# Shaping a minibinder for PrdX deacylase domain-containing protein 1

Target sequence: MLRWRVPICLNSVSFLFKLTMATPDLRTELVKYLESLNIQTVCVDHPPVFTVEEMMPHLQDLSGAVTKNLFLKDKKKKGLWLVSVRHDRPVNLNDLAKKLGLGSGNLRFAEEAAMLEKLKVGQGCATALALFCDKEQSVKVVLDSDLVNGGHERVYFHPMTNAGSMGLKPEDLLKFLKETGHEPVLQSFD

Starting binder, 65 residues: MMTREEQKAELIRLLKENGFAGELEEAEKNAESIIRYAERNGIKLTSPEKVKAFFYYNTSFTPVP

Structure prediction before any mutation:
């Protein structure tokens, strides 16, 4: 017998262990944070979704408002903004800039590097729930007033991943934002 | 059946329709980032309707490296 089998299994186990250790579980950290505030949530796991048509079947039996979240920068003042609105509402960046007193044309999509630095989530995963990661309160928050005044049972966000949706009561969303140090600007998008 | 240039042109149009006031170079960087995100996830942007659906759902991203 001139050939020996290479012990490939040892490399496979080591490789998997390194991948697990190198990736923090931000959803678990979010859940722990919400539990520490006595905030109840409803969670749904689903495949990553990229259109409303893909998302809505996973949420069809749930009551509440589904959100979209924009991570923006003020070009002039270099401020960062997270904007959470009901998913079916258009957002005009120029109109929003005027309403916030930032000057017409100053709102832009922020760079992914800034989102990773401040909110620890990447492209596709922007969420107001990531604000618990913004320890320096570097991100200002705009919240569609309908999300809290529209009578919704729950408001749904991605929980640090676009392969899931997490719902919480509007009053608990406000409690969460307050506890993270982020007093939201309540804005009508009617 | 859309080329990358057609996808980019449609995305730039959608950016402007939604109040983006940046110069063309910045709009192109944003559009390119959106296309790269679709490609990374195996999403095929084969019609203006698919581009629009993808844009409106995924504009919560930072499209510029």
């Amino acid at each position: 017998m001139l050939r020996w089998r290479v012990p490939i299994c040892l490399n496979s186990v080591s490789f998997l262990f390194k991948l697990t250790m190198a990736t923090p579980d931000l959803r678990t950290e979010l859940v722990k944070y919400l539990e520490s505030l006595n905030i109840q949530t409803v969670c749904v796991d689903h495949p990553p979704v990229f259109t409303v048509e893909e998302m809505m079947p996973h949420l069809q039996d749930l009551s509440g408002a589904v959100t979209k979240n924009l991570f923006l920068k003020d070009k002039k003042k270099k401020g960062l903004w997270l904007v959470s609105v009901r998913h079916d509402r258009p957002v005009n960046l120029n109109d929003l800039a005027k309403k916030l007193g930032l000057g017409s044309g100053n709102l832009r999509f922020a760079e992914e590097a800034a989102m990773l630095e401040k909110l620890k989530v990447g492209q596709g995963c922007a969420t107001a729930l990531a604000l618990f990661c913004d320890k320096e309160q570097s991100v200002k928050v705009v919240l569609d007033s309908d999300l809290v005044n529209g009578g919704h049972e729950r408001v749904y966000f991605h929980p640090m991943t676009n392969a899931g949706s997490m719902g919480l009561k509007p009053e608990d969303l406000l409690k969460f934002l307050k506890e993270t140090g982020h007093e939201p600007v309540l804005q009508s998008f009617d | 059946m859309m080329t990358r240039e057609e996808q980019k042109a449609e995305l730039i149009r959608l950016l402007k329709e939604n109040g983006f006031a940046g110069e063309l170079e910045e709009a192109e960087k944003n559009a390119e980032s959106i296309i790269r995100y679709a490609e990374r996830n195996g999403i095929k942007l084969t019609s203006p309707e698919k581009v629009k659906a993808f844009f409106y759902y995924n504009t919560s991203f930072t499209p510029v490296p």

The target is PrdX deacylase domain-containing protein 1 from Clupeocephala, possibly a single domain of it. The binder's second and third helices gather around target Phe50, its tail runs past target Asn69 and Gly124, and its first helix and the following loop meet target Leu93, Arg108 and Phe109.

Every structure here is modeled, and every verdict on binding is a prediction drawn from the modeled interface, not a measurement. Each mutant alters the parent sequence, meaning the best binder so far.

## The second helix and the tail

The mutant carrying p.Asn30Asp, p.Tyr37Asn and p.Asn41Gln comes out far behind in the prediction. In the parent sequence, Tyr37 lies against target Phe50, Gln123 and Gly124, and Asn41 also meets Phe50. Losing the aromatic ring may hurt, but the mutant has no reliable placement to inspect.

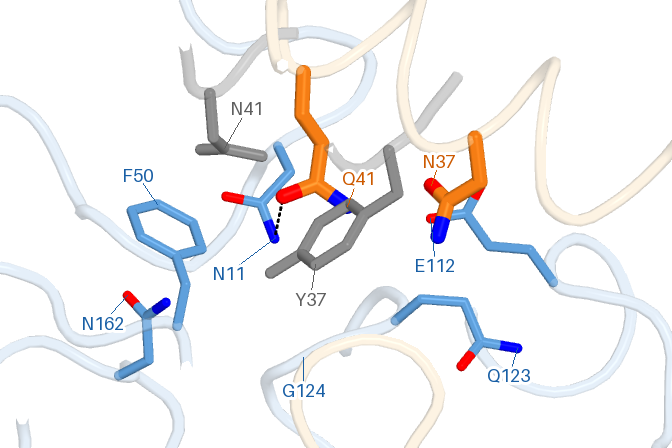
Mutations p.Tyr37Asn and p.Asn41Gln with target Phe50, Gln123 and Gly124, showing old side chains in gray, new ones in orange and target residues in blue. In every panel, a dashed line is a polar contact in that particular model; the text counts only contacts that most of the models share.

With p.Tyr37Ser, p.Tyr56Trp and p.Ser60Gly, binding is much less likely, by the model. The binder shifts, and its Ser37 and Gly60 only graze target Gln123. Binder Trp56 finds target Val91, but hydrogen bonds to the target backbone at Phe50 and Asn69 disappear.

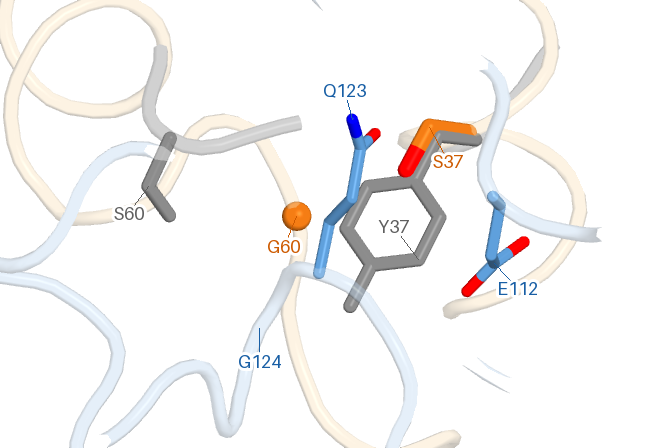
Mutations p.Ser60Gly and p.Tyr37Ser with target Gln123 and Gly124, the old binder overlaid on the new pose.

Combining p.Asn41Asp, p.Asn58Met, p.Phe61Leu and p.Pro63His puts the design far behind in the prediction. Binder Met58 trades a hydrogen bond to the target Phe50 backbone for contact with target Gln123. As the binder moves, its Tyr37, Phe54 and new Asp41 all leave that phenylalanine, a plausible source of the loss.

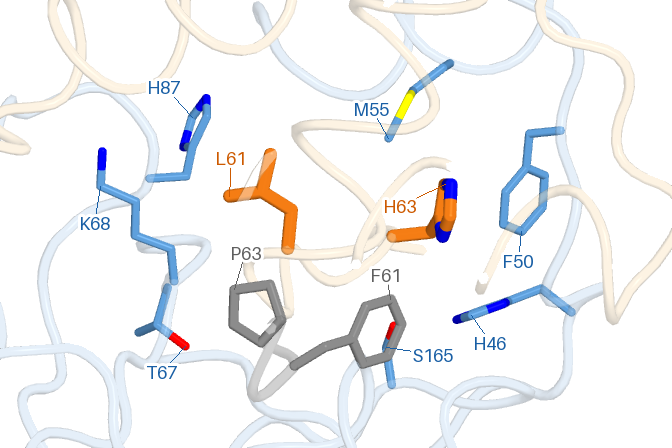
Mutations p.Phe61Leu and p.Pro63His with target Phe50, Met55 and Lys68, the old binder overlaid on the new pose.

On its own, p.Thr62Ile is less likely to bind, by the model. Both side chains only brush the target near Gln123, but the binder repositions and its Leu15 leaves target Phe109. Threonine's hydroxyl may suit this polar neighborhood better, though the local contacts do not settle it.

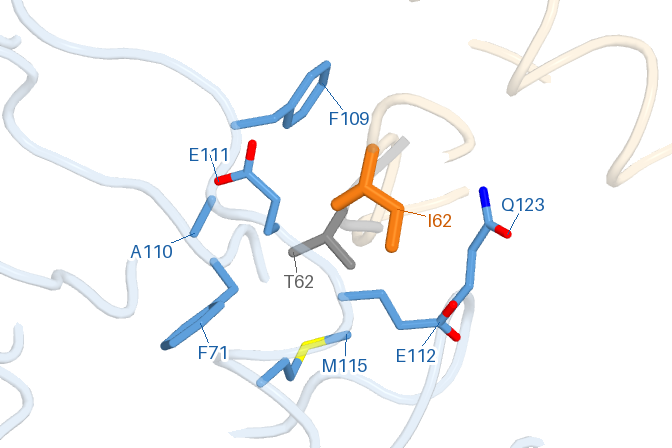
Mutation p.Thr62Ile with target Phe109, Ala110, Met115 and Gln123.

The prediction places p.Ser33Asp with p.Tyr37Leu and p.Thr62Pro far behind. Binder Asp33 and Pro62 make no lasting contact, and Leu37 retains only a trace of the tyrosine's packing, at target Gln123. A new salt bridge from binder Glu26 to target Lys75 does not compensate.

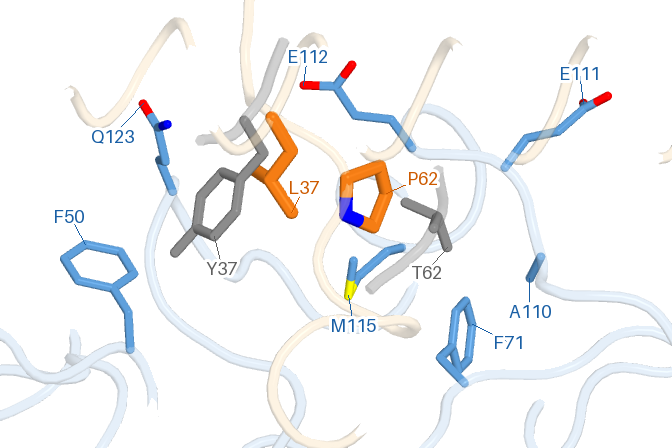
Mutations p.Thr62Pro and p.Tyr37Leu with target Phe50, Met115 and Gln123.

A mutant with p.Asn30Asp, p.Tyr37Leu, p.Asn41Phe and p.Thr59Asn is also much less likely to bind, by the model. In a shifted pose, binder Phe41 keeps contact with target Phe50, but Leu37 reaches only target Gln123, and Asn59 gives up target Phe109. A ring at 41 apparently cannot offset these losses.

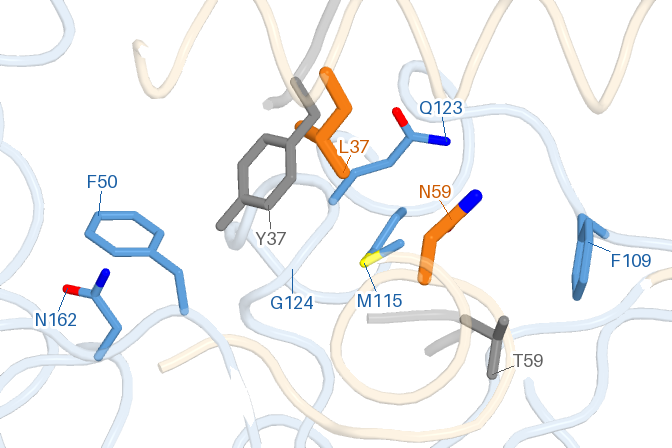
Mutations p.Thr59Asn and p.Tyr37Leu with target Phe50, Phe109, Gln123 and Gly124.

Together, p.Glu26Gln, p.Tyr37Glu and p.Asn58Trp fall far behind in the prediction, with no dependable docking. They remove the charge that pairs with target Arg108, put an acid where a ring met target Phe50, and add bulk at a hydrogen-bonding position. Any of these could be responsible.

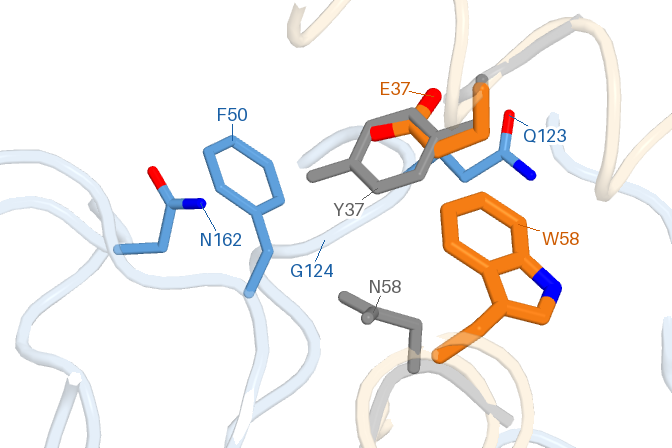
Mutations p.Tyr37Glu and p.Asn58Trp with target Phe50, Gln123 and Gly124, the mutant overlaid on the parent's pose.

## The tail and the target's backbone

The trio p.Thr59Asp, p.Ser60Gly and p.Pro63Ile comes out ahead in the prediction and becomes the parent sequence. Binder Thr59 rested on target Phe109. In the new pose, Asp59 hydrogen bonds to target His158 and the target Asn69 backbone, while its own backbone pairs with target Gly124, Cys125 and Ala126.

Binder Gly60 binds target Asn69 through its backbone, and Ile63 covers target Phe109 while pairing with the target Ala110 backbone. Replacing proline frees an amide hydrogen, and glycine may let the tail bend into place, but credit belongs to the set.

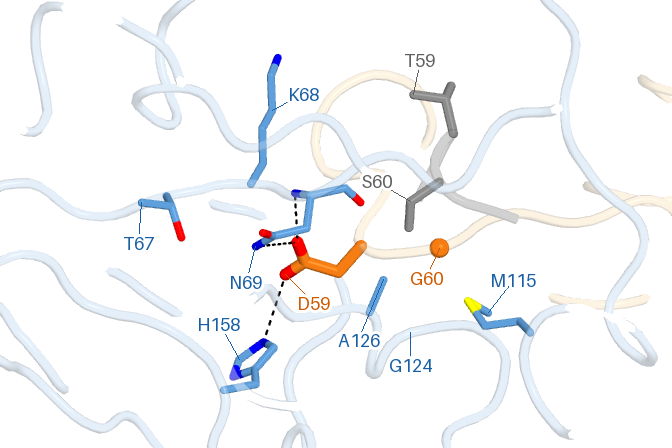
Mutations p.Thr59Asp and p.Ser60Gly with target Asn69, Gly124, Ala126 and His158, the old binder overlaid on the new pose.

Introducing p.Ile43Ala, p.Asn58Ser, p.Asp59Ala and p.Val64Phe makes binding far less likely, by the model. Binder Ala59 sits on target Phe109 without the aspartate's hydrogen bonds, and Ala43 no longer reaches target Phe50. Both losses probably outweigh the new contact between binder Phe64 and target Asp88.

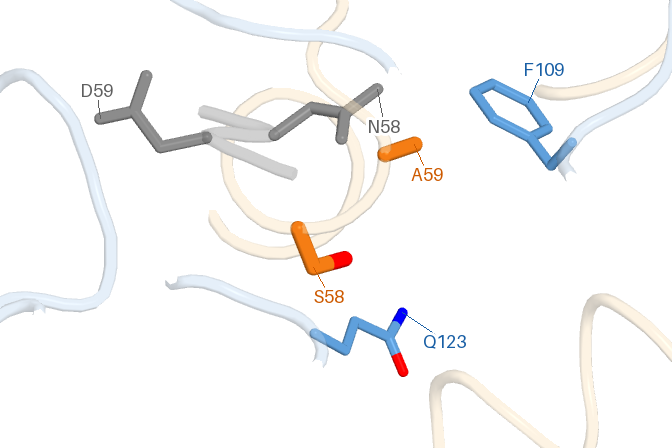
Mutations p.Asp59Ala and p.Asn58Ser with target Phe109 and Gln123, the old binder overlaid on the new pose.

For p.Asn18Gln, p.Asn41Ile, p.Phe54Met and p.Thr62Asp, the prediction is far behind and the pose uncertain. Two residues touching target Phe50 change at once. Binder Thr62 now nestles against target Glu111 and Glu112 in the parent sequence, so an aspartate there might be repelled.

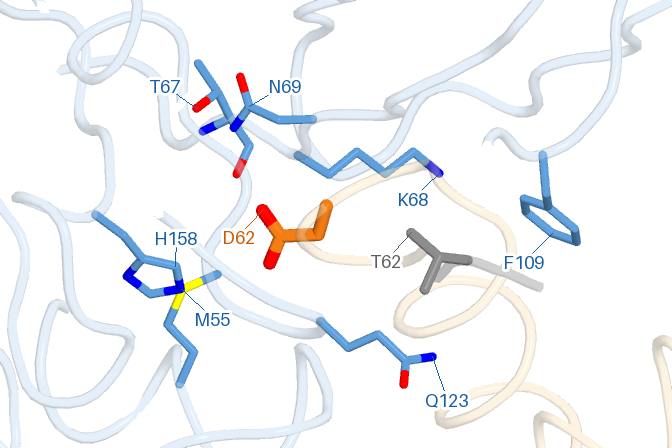
Mutation p.Thr62Asp with target Asn69, Phe109 and Gln123, the mutant overlaid on the parent's pose.

The model rates p.Gly19His, p.Phe20Ile, p.Tyr37Thr and p.Asp59Tyr much less likely to bind and cannot place the mutant with confidence. A tyrosine may be too large for binder Asp59's spot beside target His158. The binder also loses the rings that met target Phe50 and Phe109, so the cause stays open.

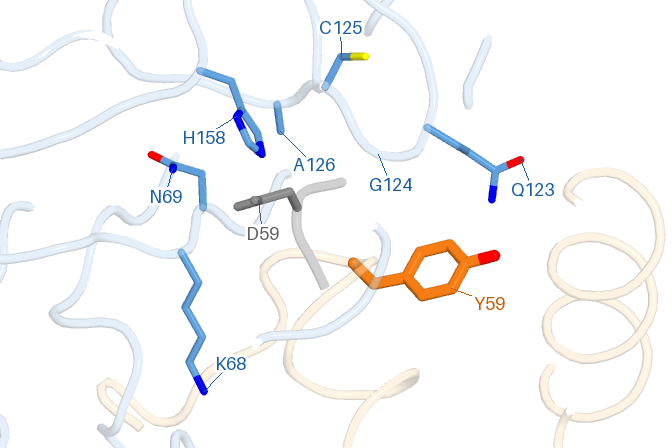
Mutation p.Asp59Tyr with target Asn69, Gly124 and His158, the mutant overlaid on the parent's pose.

## Around target Phe50, Lys68 and Arg108

The single mutation p.Ile43Val comes out ahead in the prediction and is carried forward. Valine, one carbon smaller, still touches target Phe50. Farther away, binder Gly19, Phe20 and Ala21 regain their starting contacts with target Asn94, Arg108 and Gly105, respectively, while others nearby lapse. The smaller side chain may let the binder settle better, though its own contact does not explain the gain.

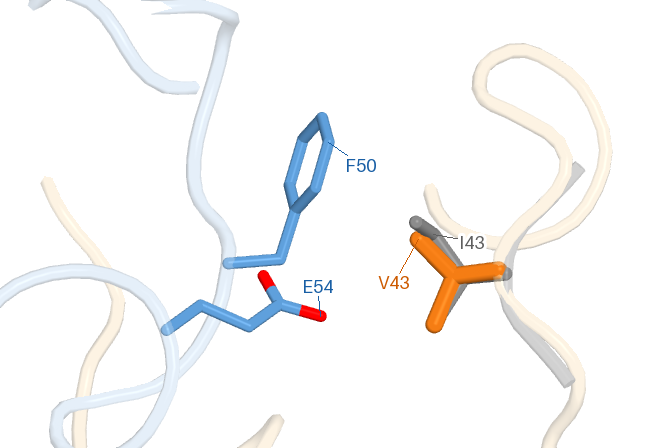
Mutation p.Ile43Val with target Phe50 and Glu54.

Adding p.Phe20Ile, p.Glu26Arg and p.Val43Leu leaves the design far behind in the prediction, without a trustworthy pose. Binder Phe20 and Glu26 both engage target Arg108 in the parent sequence. Removing the ring and reversing the charge could make that arginine an unfriendly neighbor, though the leucine may contribute too.

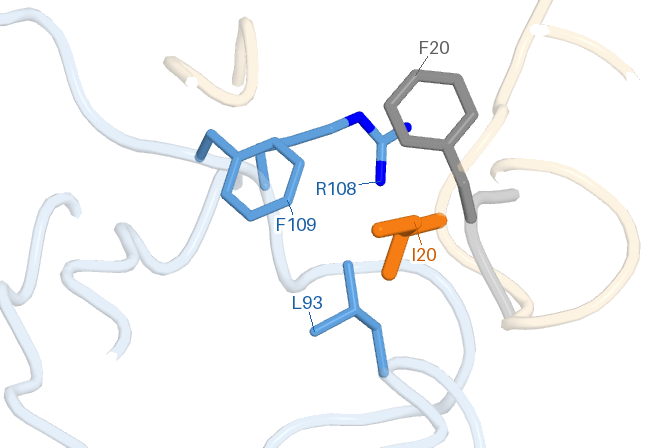
Mutation p.Phe20Ile with target Leu93, Arg108 and Phe109, the mutant overlaid on the parent's pose.

By the model, binding is more likely with p.Ala21Lys, p.Ile35Leu, p.Tyr56Asp and p.Asn58Pro, and all four enter the parent sequence. Binder Pro58 packs against target Lys68 and Leu70, which asparagine only skimmed, and may stiffen the tail. Binder Asp56 preserves a backbone hydrogen bond to target Lys68 and brings a complementary charge. Binder Lys21 adds contact with target Asn94, while Leu35 stays off the interface. Their separate contributions are unknown.

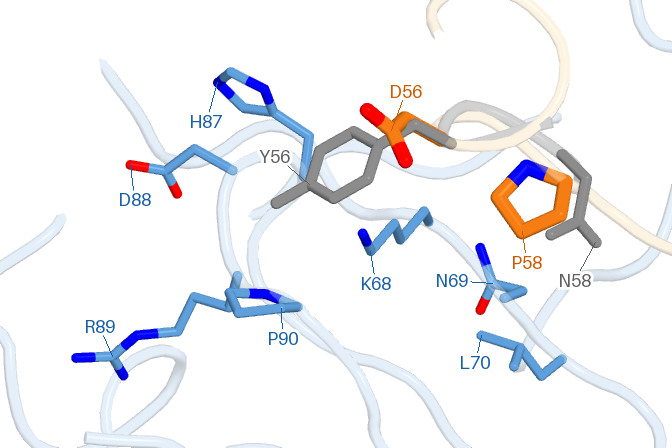
Mutations p.Asn58Pro and p.Tyr56Asp with target Lys68, Asn69 and Leu70.

Tested alone, p.Asn30Asp comes out behind in the prediction and is dropped. The asparagine hardly touched target Phe109, whereas the aspartate forms a salt bridge with target Arg108. The contacts do not explain the setback, although binder Glu26 already pairs with that arginine and a second acid may compete.

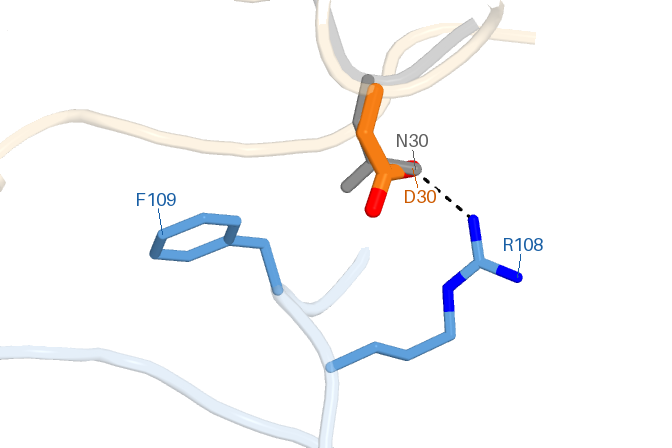
Mutation p.Asn30Asp with target Arg108 and Phe109.

## The whole interface

The best design carries p.Ala21Lys, p.Ile35Leu, p.Ile43Val, p.Tyr56Asp, p.Asn58Pro, p.Thr59Asp, p.Ser60Gly and p.Pro63Ile. It comes out far ahead of the starting binder in the prediction, with a confidently modeled interface.

Final binder: MMTREEQKAELIRLLKENGFKGELEEAEKNAESILRYAERNGVKLTSPEKVKAFFDYPDGFTIVP

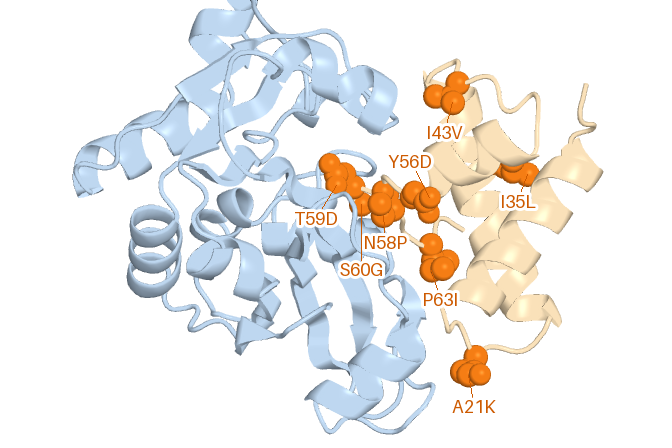
The final complex, with the target in pale blue, the binder in pale orange and side chains that differ from the start as orange spheres.

The predictions favor surrounding target Phe50 with the binder's aromatic Tyr37, Phe54 and Tyr57, polar Asn41 and compact Val43. Every mutant replacing Tyr37 or Asn41 falls far behind, although each carries other mutations too.

In the binder's tail, they favor rigid Pro58 against target Lys68 and Leu70, a short acid at 59 between target Asn69 and His158, and flexible Gly60. Small, polar Thr62 hydrogen bonds to target Gln123, and hydrophobic Ile63 covers target Phe109 with its backbone free to pair. Target Arg108 appears best served by the binder's Phe20 ring and Glu26 charge.

The predictions argue against shrinking binder Tyr37, replacing Asp59 or Thr62, removing the negative charge at 26, or adding another at 30, even when it makes a salt bridge.